# Designing a minibinder for a Butyricimonas sigma-70 factor

The target is an RNA polymerase sigma-70 factor from Butyricimonas.

Target sequence: MKNLLQDNLEGNVTFKKIFVTYYARIVYFAFQIIGDREEAEDIAQDTFVNFWNQKENVSQHEVAIKNYLYLTAKNLCLNQIRHNNIVKDYQAKNQFSIFDDTDIVNAIVSSEISSRIYQAIETLPAQCREVTRMAYIQGLKNQEIADNLQISINSVRVHKQRAIHLLRDKLSKKDLLLMIIFEKKLNSF

Starting binder, a minibinder of 87 residues: MSLEELIRRLRAVFFNLAGMSPEELSEAAREVVREAKRAARDPGNSPETRRRARRILRRVQKLIFLYTVMHGEMDDLIIALMELVEA

Backbone model:
């Protein structure tokens, strides 16, 4: 009886909470393996569809759920790479290196650093938070943010400056620098 | 609207999905669906463009699925969005 309540994702750990916590991390993780933003997004979306469909076979402990998500995403990435190699066989042989466990561990560590940044962004005032999410998590450019929020591009710049100022109290200097570098990587996609 | 812009709009929706109302989701996604269907069905578009448009539609299907499981039921607006994708 006790384990049934803990194994019910709707009882103790909601699917909504898990998605909010891990989706961005899984996108970034998949991108570090696959190198293509659209494919990484598809992998992350499929990971969560798979998790829902298999939830009865996953322990309800957060560590087990996290490990399941990263393992599922890893397997989907490797499957996609094999499919890409079949289609682009000559080119894939010359560009594709054998992934090892060190590359996967580094991808996991990088995505967890992004989690601290994401959590700090959630503490920002509403308008500032939305601008910062769009810029630093979603990788939208300033004009795209302005269009989405129906505000001026100057207002976007002001909110980004305010966000950096506020986040200095929430993030270490290292994490703040990583957030800025992370945005640059997302925008270079 | 380009397919790249449609993908970018869906990207924003996926990041905000848990907090969206059925009205917000429908408003954000309906034009994406209409544009992607038009692109997928236009014989003037390359096979690659049509394939990418169908991929966008599959993303909307995943979006609707994930939204429904997060919120536990389907609002009439979400049902209408699903029917728009499948038509």
């Amino acid at each position: 009886m006790k384990n049934l309540l803990q194994d019910n994702l709707e009882g103790n750990v909601t699917f909504k909470k898990i998605f909010v916590t891990y989706y961005a991390r899984i996108v970034y993780f998949a991108f570090q393996i696959i190198g293509d933003r659209e494919e990484a997004e598809d992998i992350a979306q499929d990971t969560f569809v798979n998790f829902w469909n298999q939830k009865e076979n996953v322990s309800q402990h957060e560590v087990a759920i996290k490990n399941y998500l990263y393992l599922t995403a890893k397997n989907l990435c490797l499957n996609q790479i094999r499919h890409n190699n079949i289609v682009k066989d000559y080119q894939a042989k010359n560009q594709f290196s054998i992934f090892d466990d060190t590359d996967i561990v580094n991808a996991i560590v990088s995505s967890e650093i992004s989690s601290r940044i994401y959590q700090a962004i959630e503490t920002l005032p509403a308008q500032c938070r939305e601008v910062t999410r769009m810029a630093y998590i979603q990788g939208l450019k300033n004009q795209e943010i302005a269009d989405n929020l129906q505000i001026s591009i100057n207002s976007v710049r002001v909110h980004k400056q305010r966000a950096i100022h506020l986040l200095r109290d929430k993030l270490s200097k290292k994490d703040l620098l990583l957030m800025i570098i992370f945005e640059k990587k997302l925008n270079s996609f | 609207m380009s397919l790249e812009e449609l993908i970018r709009r869906l990207r924003a929706v996926f990041f905000n999905l848990a907090g969206m109302s059925p009205e917000e989701l429908s408003e954000a996604a309906r034009e994406v669906v209409r544009e992607a269907k038009r692109a997928a069905r236009d014989p003037g578009n390359s096979p690659e463009t049509r394939r990418r448009a169908r991929r966008i539609l599959r993303r909307v299907q995943k979006l609707i699925f994930l939204y429904t499981v997060m919120h536990g039921e389907m609002d009439d607006l979400i049902i209408a969005l699903m029917e728009l994708v499948e038509a």

Every structure and binding outcome described here is a computational prediction, and none has been measured.

## The acidic patch and the binder's tail

Does N16K/R59E reduce the binder's predicted affinity for the target? In the starting design, N16 on helix 1 only grazes target Q138. R59 on helix 3 forms salt bridges with target E41 and D42 and a hydrogen bond to the backbone of E38.

Yes, predicted affinity falls sharply, and the starting design remains the current lead. The variant cannot be placed on the target with confidence. A glutamate at 59 would face acidic residues, so repulsion is a likely cause, although this step cannot separate the two edits.

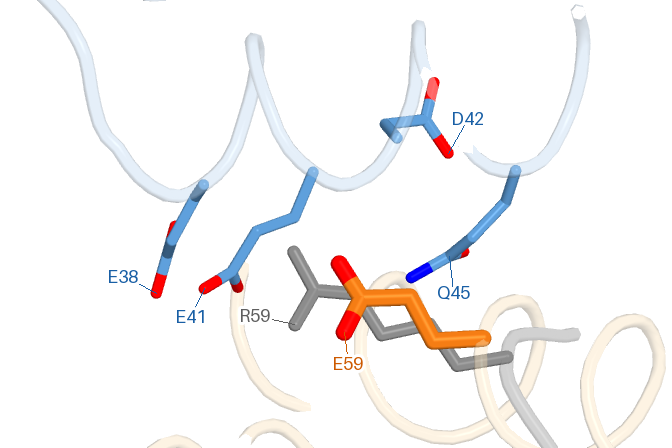
R59E beside target E38, E41, D42 and Q45, with the old side chain in gray, the new one in orange and target residues in blue. Only one of the repeated predictions is pictured each time, with dashes for its possible hydrogen bonds; the text goes by what most predictions agree on, which may be fewer bonds.

Is modelled binding weaker or stronger with E86R? E86 lies at the tail of helix 4 and has no lasting contact with the target.

Stronger, by prediction, and E86R enters the current lead. R86 makes no lasting contact either, so the interface does not explain the gain. A more positive binder may suit the target's acidic patch from a distance, but that is conjecture.

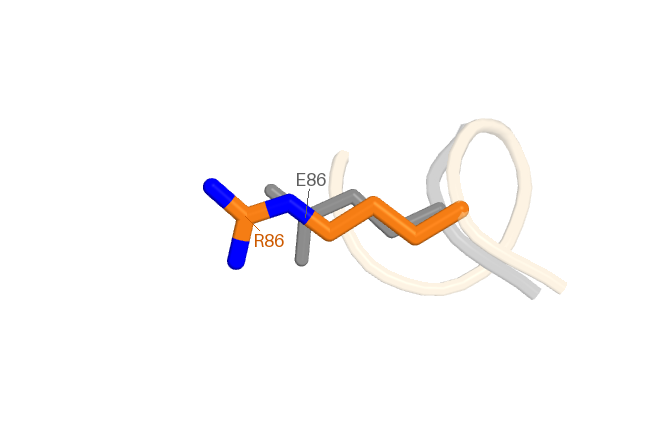
E86R, with no target residue near enough to be drawn.

Is the R59Y variant predicted to bind more tightly than the current lead? This edit changes only the arginine that pairs with target E41 and D42 and reaches the backbone of E38.

No, modelled binding is far weaker, and the edit is dropped. No reliable binding position emerges. Tyrosine can donate a hydrogen bond but cannot form salt bridges. Both variants lacking R59 fare badly, which suggests that this site needs a positive charge.

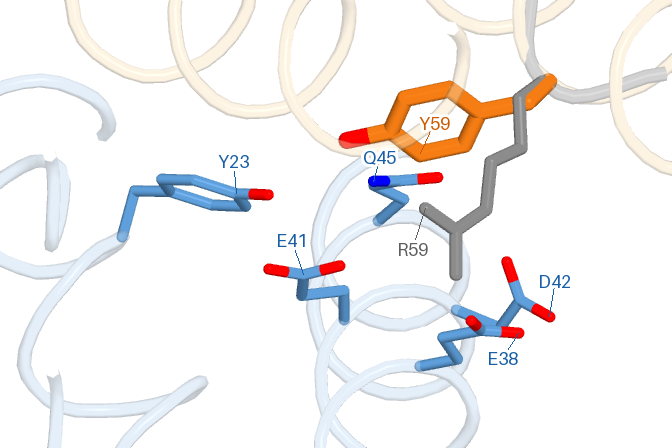
R59Y overlaid on the earlier design's pose, near target Y23, E38, E41, D42 and Q45.

## The nonpolar face and its rim

How is the F65W variant expected to bind compared with the current lead? F65, on helix 3, rests against target V49 and W52.

It is predicted to bind much more weakly, so F65 stays. W65 still meets V49 and W52, and binder R8 gains a contact with target L140, so the contacts do not account for the loss. The larger indole ring may fit less comfortably against the same partners.

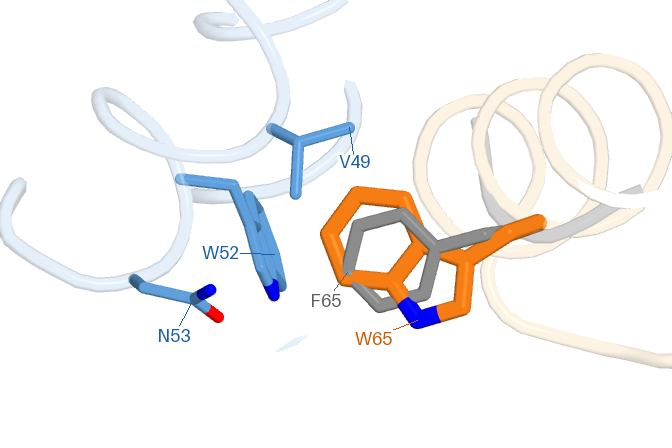
F65W beside target V49, W52 and N53.

How would A18K change the binder's modelled engagement with the target? A18, on helix 1, sits against target K16.

It greatly weakens predicted engagement and is not kept. The placement of the binder becomes uncertain. Alanine can lie close to the nonpolar stem of a lysine, whereas a second lysine probably brings both crowding and charge repulsion.

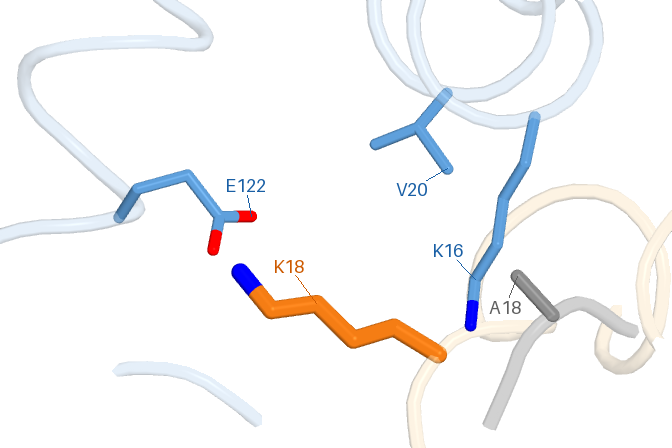
A18K with target K16, V20 and E122.

What effect does G72T have on predicted affinity? G72 lies in the loop after helix 3 and just brushes target N12.

Computed affinity decreases steeply, and the current lead keeps its glycine. The variant has no dependable bound arrangement. Glycine allows backbone angles that are difficult for a residue branched at its β-carbon, so threonine may distort the turn or crowd the target.

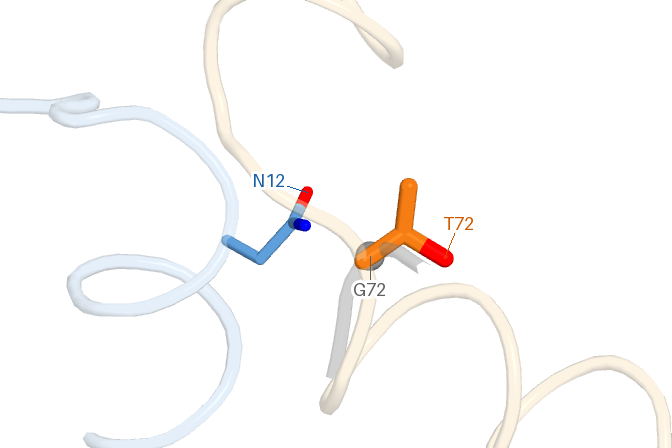
G72T overlaid on the earlier design's pose, next to target N12.

## Contacts along helices 1 and 3

Does R11K/K62Y reduce the binder's computed affinity? R11, on helix 1, forms a salt bridge with target E41 and lies against target R37 despite their like charges. K62, on helix 3, pairs with target D42 and D46 and leans on Q45.

Yes, the predicted reduction is large, and both edits are discarded. The prediction gives no trustworthy complex. Tyrosine at 62 removes the charge that pairs with the aspartates, while lysine at 11 keeps its charge but has less reach than arginine. The first looks more disruptive, but neither is tested alone.

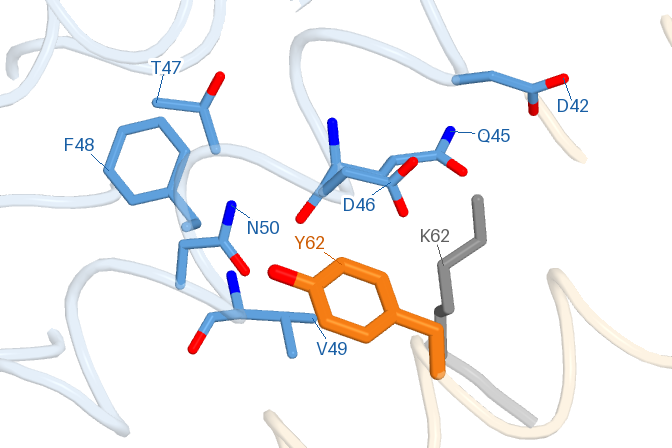
K62Y overlaid on the earlier design's pose, among target residues including D42, Q45, D46 and V49.

Is modelled binding weaker or stronger with L17V/R55L/F65H/L66R? On helix 1, L17 makes slight contact with target F19. On helix 3, R55 forms salt bridges with target E38 and D42, F65 covers target V49 and W52, and L66 nestles against target F15, F48 and V49.

Far weaker in the prediction, so the current lead is unchanged. The binder finds no convincing position on the target. L66R would push a charge into a nonpolar patch, and F65H would put a more polar ring beside it. These are plausible causes, but the loss belongs to the four edits together.

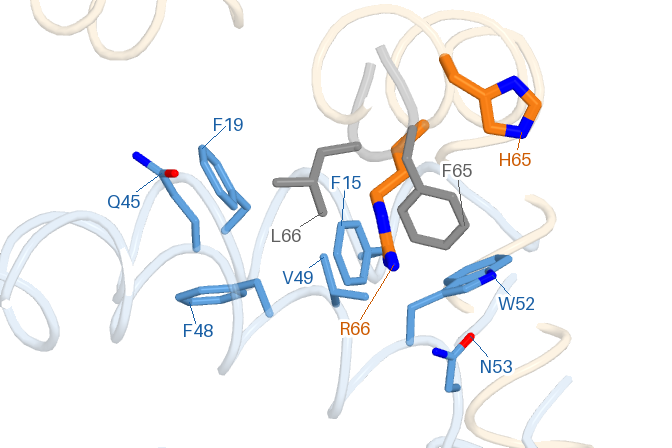
L66R and F65H overlaid on the earlier design's pose, near target F15, F48, V49 and W52.

## Helix 1 and the loop after helix 3

Is the F15L variant expected to bind more tightly than the current lead? The binder's F15, on helix 1, touches target Y23, A24, I137 and Q138.

No, predicted binding is essentially unchanged, and the edit is not adopted. L15 keeps Y23 and I137 but no longer reaches A24 or Q138. A smaller nonpolar side chain apparently supplies enough packing, so an aromatic ring does not seem essential here.

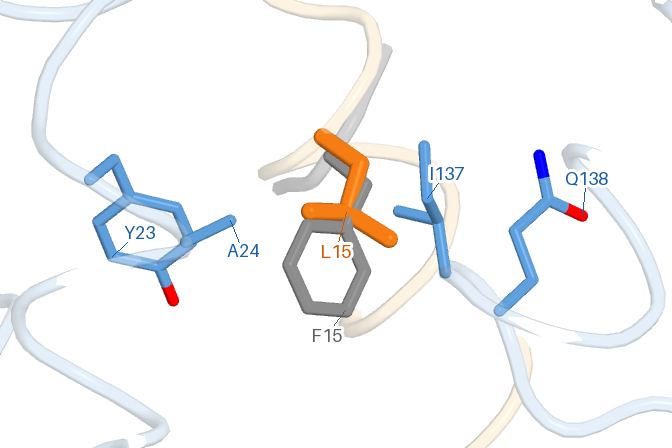
F15L with target Y23, A24, I137 and Q138.

How is the L17I variant predicted to bind compared with the current lead? Binder L17 reaches only the edge of target F19.

It is expected to bind about as well, and L17 is retained. I17 settles more fully against F19. The two side chains match in size and are both nonpolar, which may be why the closer contact brings no clear benefit.

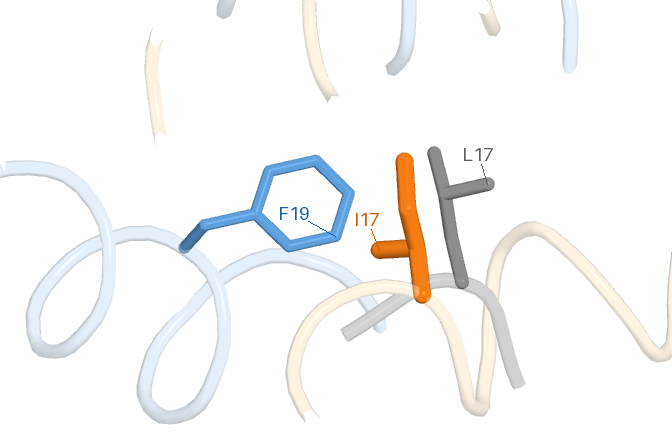
L17I beside target F19.

How would G72I change the binder's predicted engagement with the target? This step returns to the loop glycine that skims target N12.

It weakens modelled engagement severely and is set aside. Once again the binder cannot be positioned reliably. Polar threonine and nonpolar isoleucine give the same result, pointing to bulk or backbone shape as the likely problem. Both are β-branched, so a small unbranched residue remains an open question.

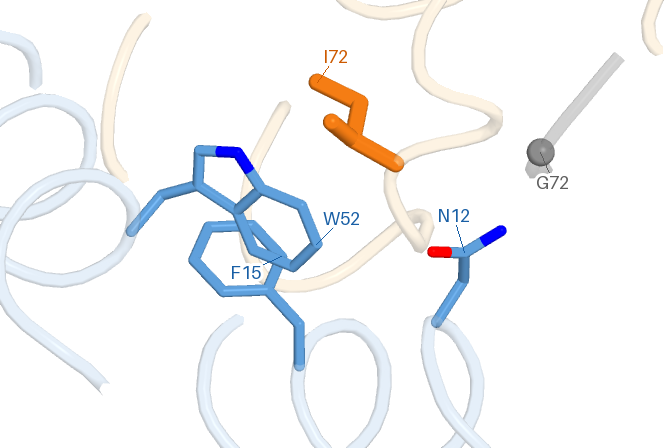
G72I overlaid on the earlier design's pose, near target N12, F15 and W52.

What effect does F15Y have on computed affinity? The edit adds a hydroxyl to the binder ring that contacts target Y23, A24, I137 and Q138.

Predicted affinity increases, and F15Y joins E86R in the current lead. Y15 stays against Y23 and A24, while I137 and Q138 drop out of contact. No new hydrogen bond appears, so the contacts leave the gain unexplained. Since leucine and phenylalanine perform alike, the hydroxyl may be the useful difference, perhaps suiting a partly exposed site.

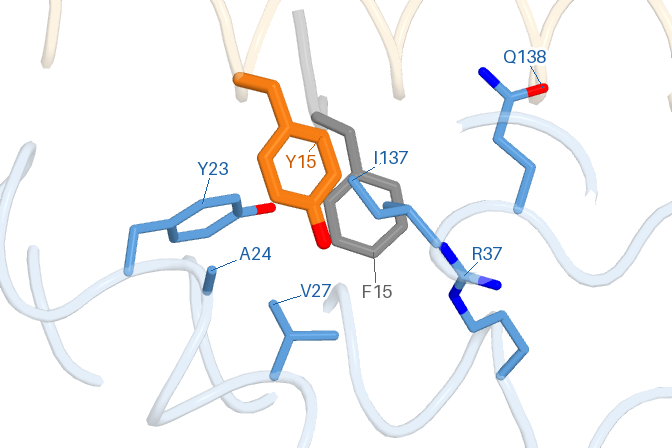
F15Y among target Y23, A24, V27, R37, I137 and Q138.

## Helix 3 and its neighbors

Does R55P/V69A reduce the binder's modelled affinity? Both positions are on helix 3. R55 forms salt bridges with target E38 and D42, and also lies along E38 and hydrogen-bonds to its backbone. V69 sits against target F15 and W52.

No, it raises predicted affinity, and both edits pass into the current lead. P55 has no persistent target contact. A69 keeps F15 and W52 and adds a backbone hydrogen bond to target N12. Elsewhere, binder R8 gains a salt bridge with target E144, and Y15 picks up target Q138.

The smaller alanine may let the end of the helix move closer, while neighboring basic residues may cover for R55. Proline usually strains a helix, and this paired result does not show that it helps on its own.

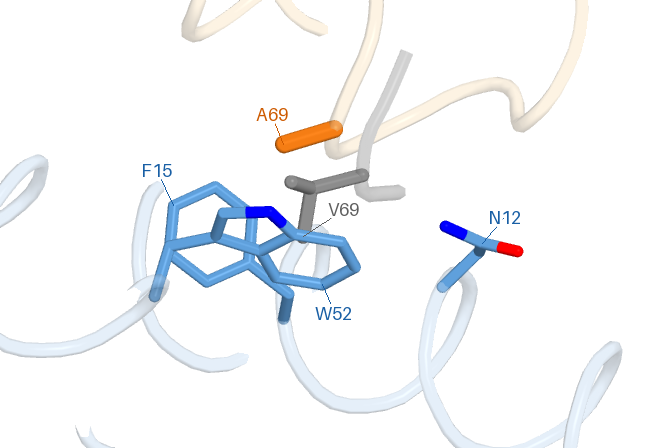
V69A beside target N12, F15 and W52.

Is predicted binding weaker or stronger with I7V/T68V/D75P/I79R? I7, on helix 1, lies against target E38, and T68, on helix 3, lightly touches target N12. Neither D75 in the loop nor I79 on helix 4 has a stable target contact.

Stronger, as computed, and the current lead takes all four edits. V7 still meets E38, V68 still only brushes N12, and P75 and R79 remain out of contact. The contacts therefore offer no explanation. Proline could stiffen the loop, and losing an aspartate while gaining an arginine makes the binder more positive, but no single edit can be credited.

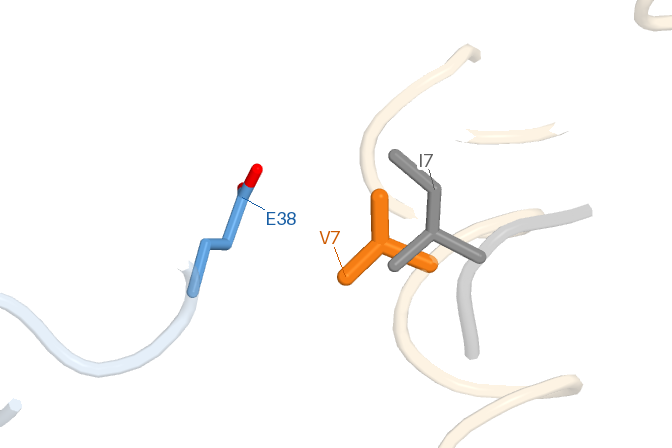
I7V next to target E38.

Is the R11Y/M70L variant predicted to bind more tightly than the current lead? Binder R11 lies against target R37 and forms a salt bridge with target E41. M70, on helix 3, contacts target F15, K16 and F19.

No, computed binding is weaker, and neither edit is kept. Y11 touches R37, E38 and E41 and hydrogen-bonds to the backbone of E38, but the salt bridge is gone. L70 keeps the methionine's partners, and binder Y15 gains a hydrogen bond to target E41. The new hydrogen bonds may not repay the lost charge pair, or branched leucine may fit less well than flexible methionine.

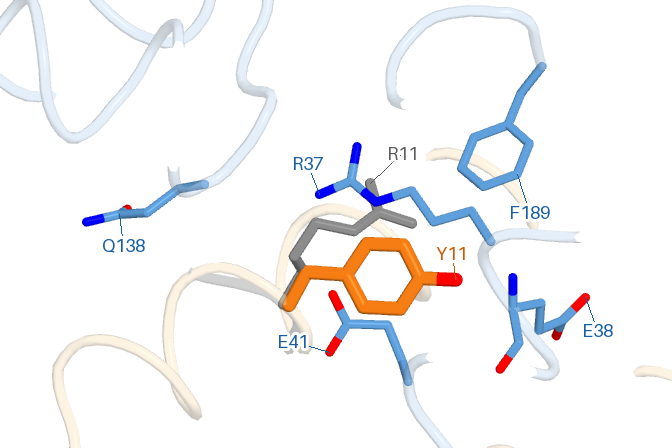
R11Y with target R37, E38, E41, Q138 and F189.

## The resulting complex

The best design overall carries I7V/F15Y/R55P/T68V/V69A/D75P/I79R/E86R. It is predicted to bind far better than the starting design, and its interface is modelled with confidence.

Final sequence: MSLEELVRRLRAVFYNLAGMSPEELSEAAREVVREAKRAARDPGNSPETRRRARPILRRVQKLIFLYVAMHGEMPDLIRALMELVRA

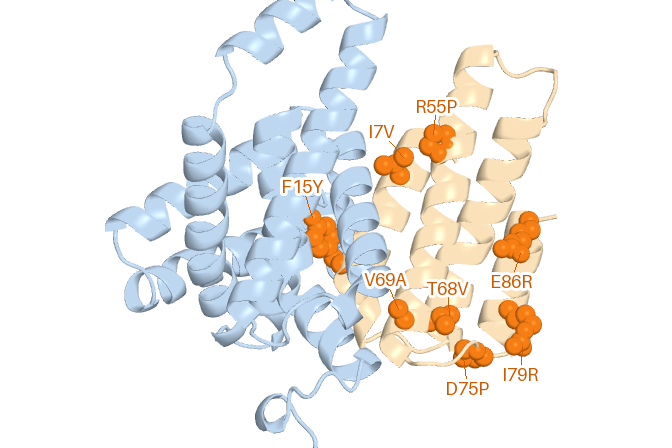
The whole final complex, with the target in pale blue, the binder in pale orange and side chains that differ from the start as orange spheres.

## What this target wants from a binder

The predictions favor positive side chains facing the target's acidic E38, E41, D42 and D46. Binder R59 has the clearest support, and in the final design it pairs with E38 and D42. R11 and K62 also look worth keeping, though they are changed only alongside other edits. R52 pairs with target E38 and R8 with target E144, while the salt bridges of R55 appear dispensable, at least in the presence of A69.

Against target F15, F19, F48, V49 and W52, the predictions favor nonpolar side chains of the right size: binder F65, L66, A69 and M70. On helix 1, binder F14 rests on target Y23 and Q45, and tyrosine is the best residue tried at binder position 15, beside target Y23, A24, I137 and Q138. Binder position 17 accepts leucine or isoleucine, and the small A18 and G72 are best left in place.

The predictions argue against removing the charge at binder position 59, or placing tryptophan at 65, lysine at 18 or a β-branched residue at 72. A charge at 66 is also suspect, on less direct evidence. Positive residues on helix 4 accompany predicted gains without touching the target, so their role remains uncertain.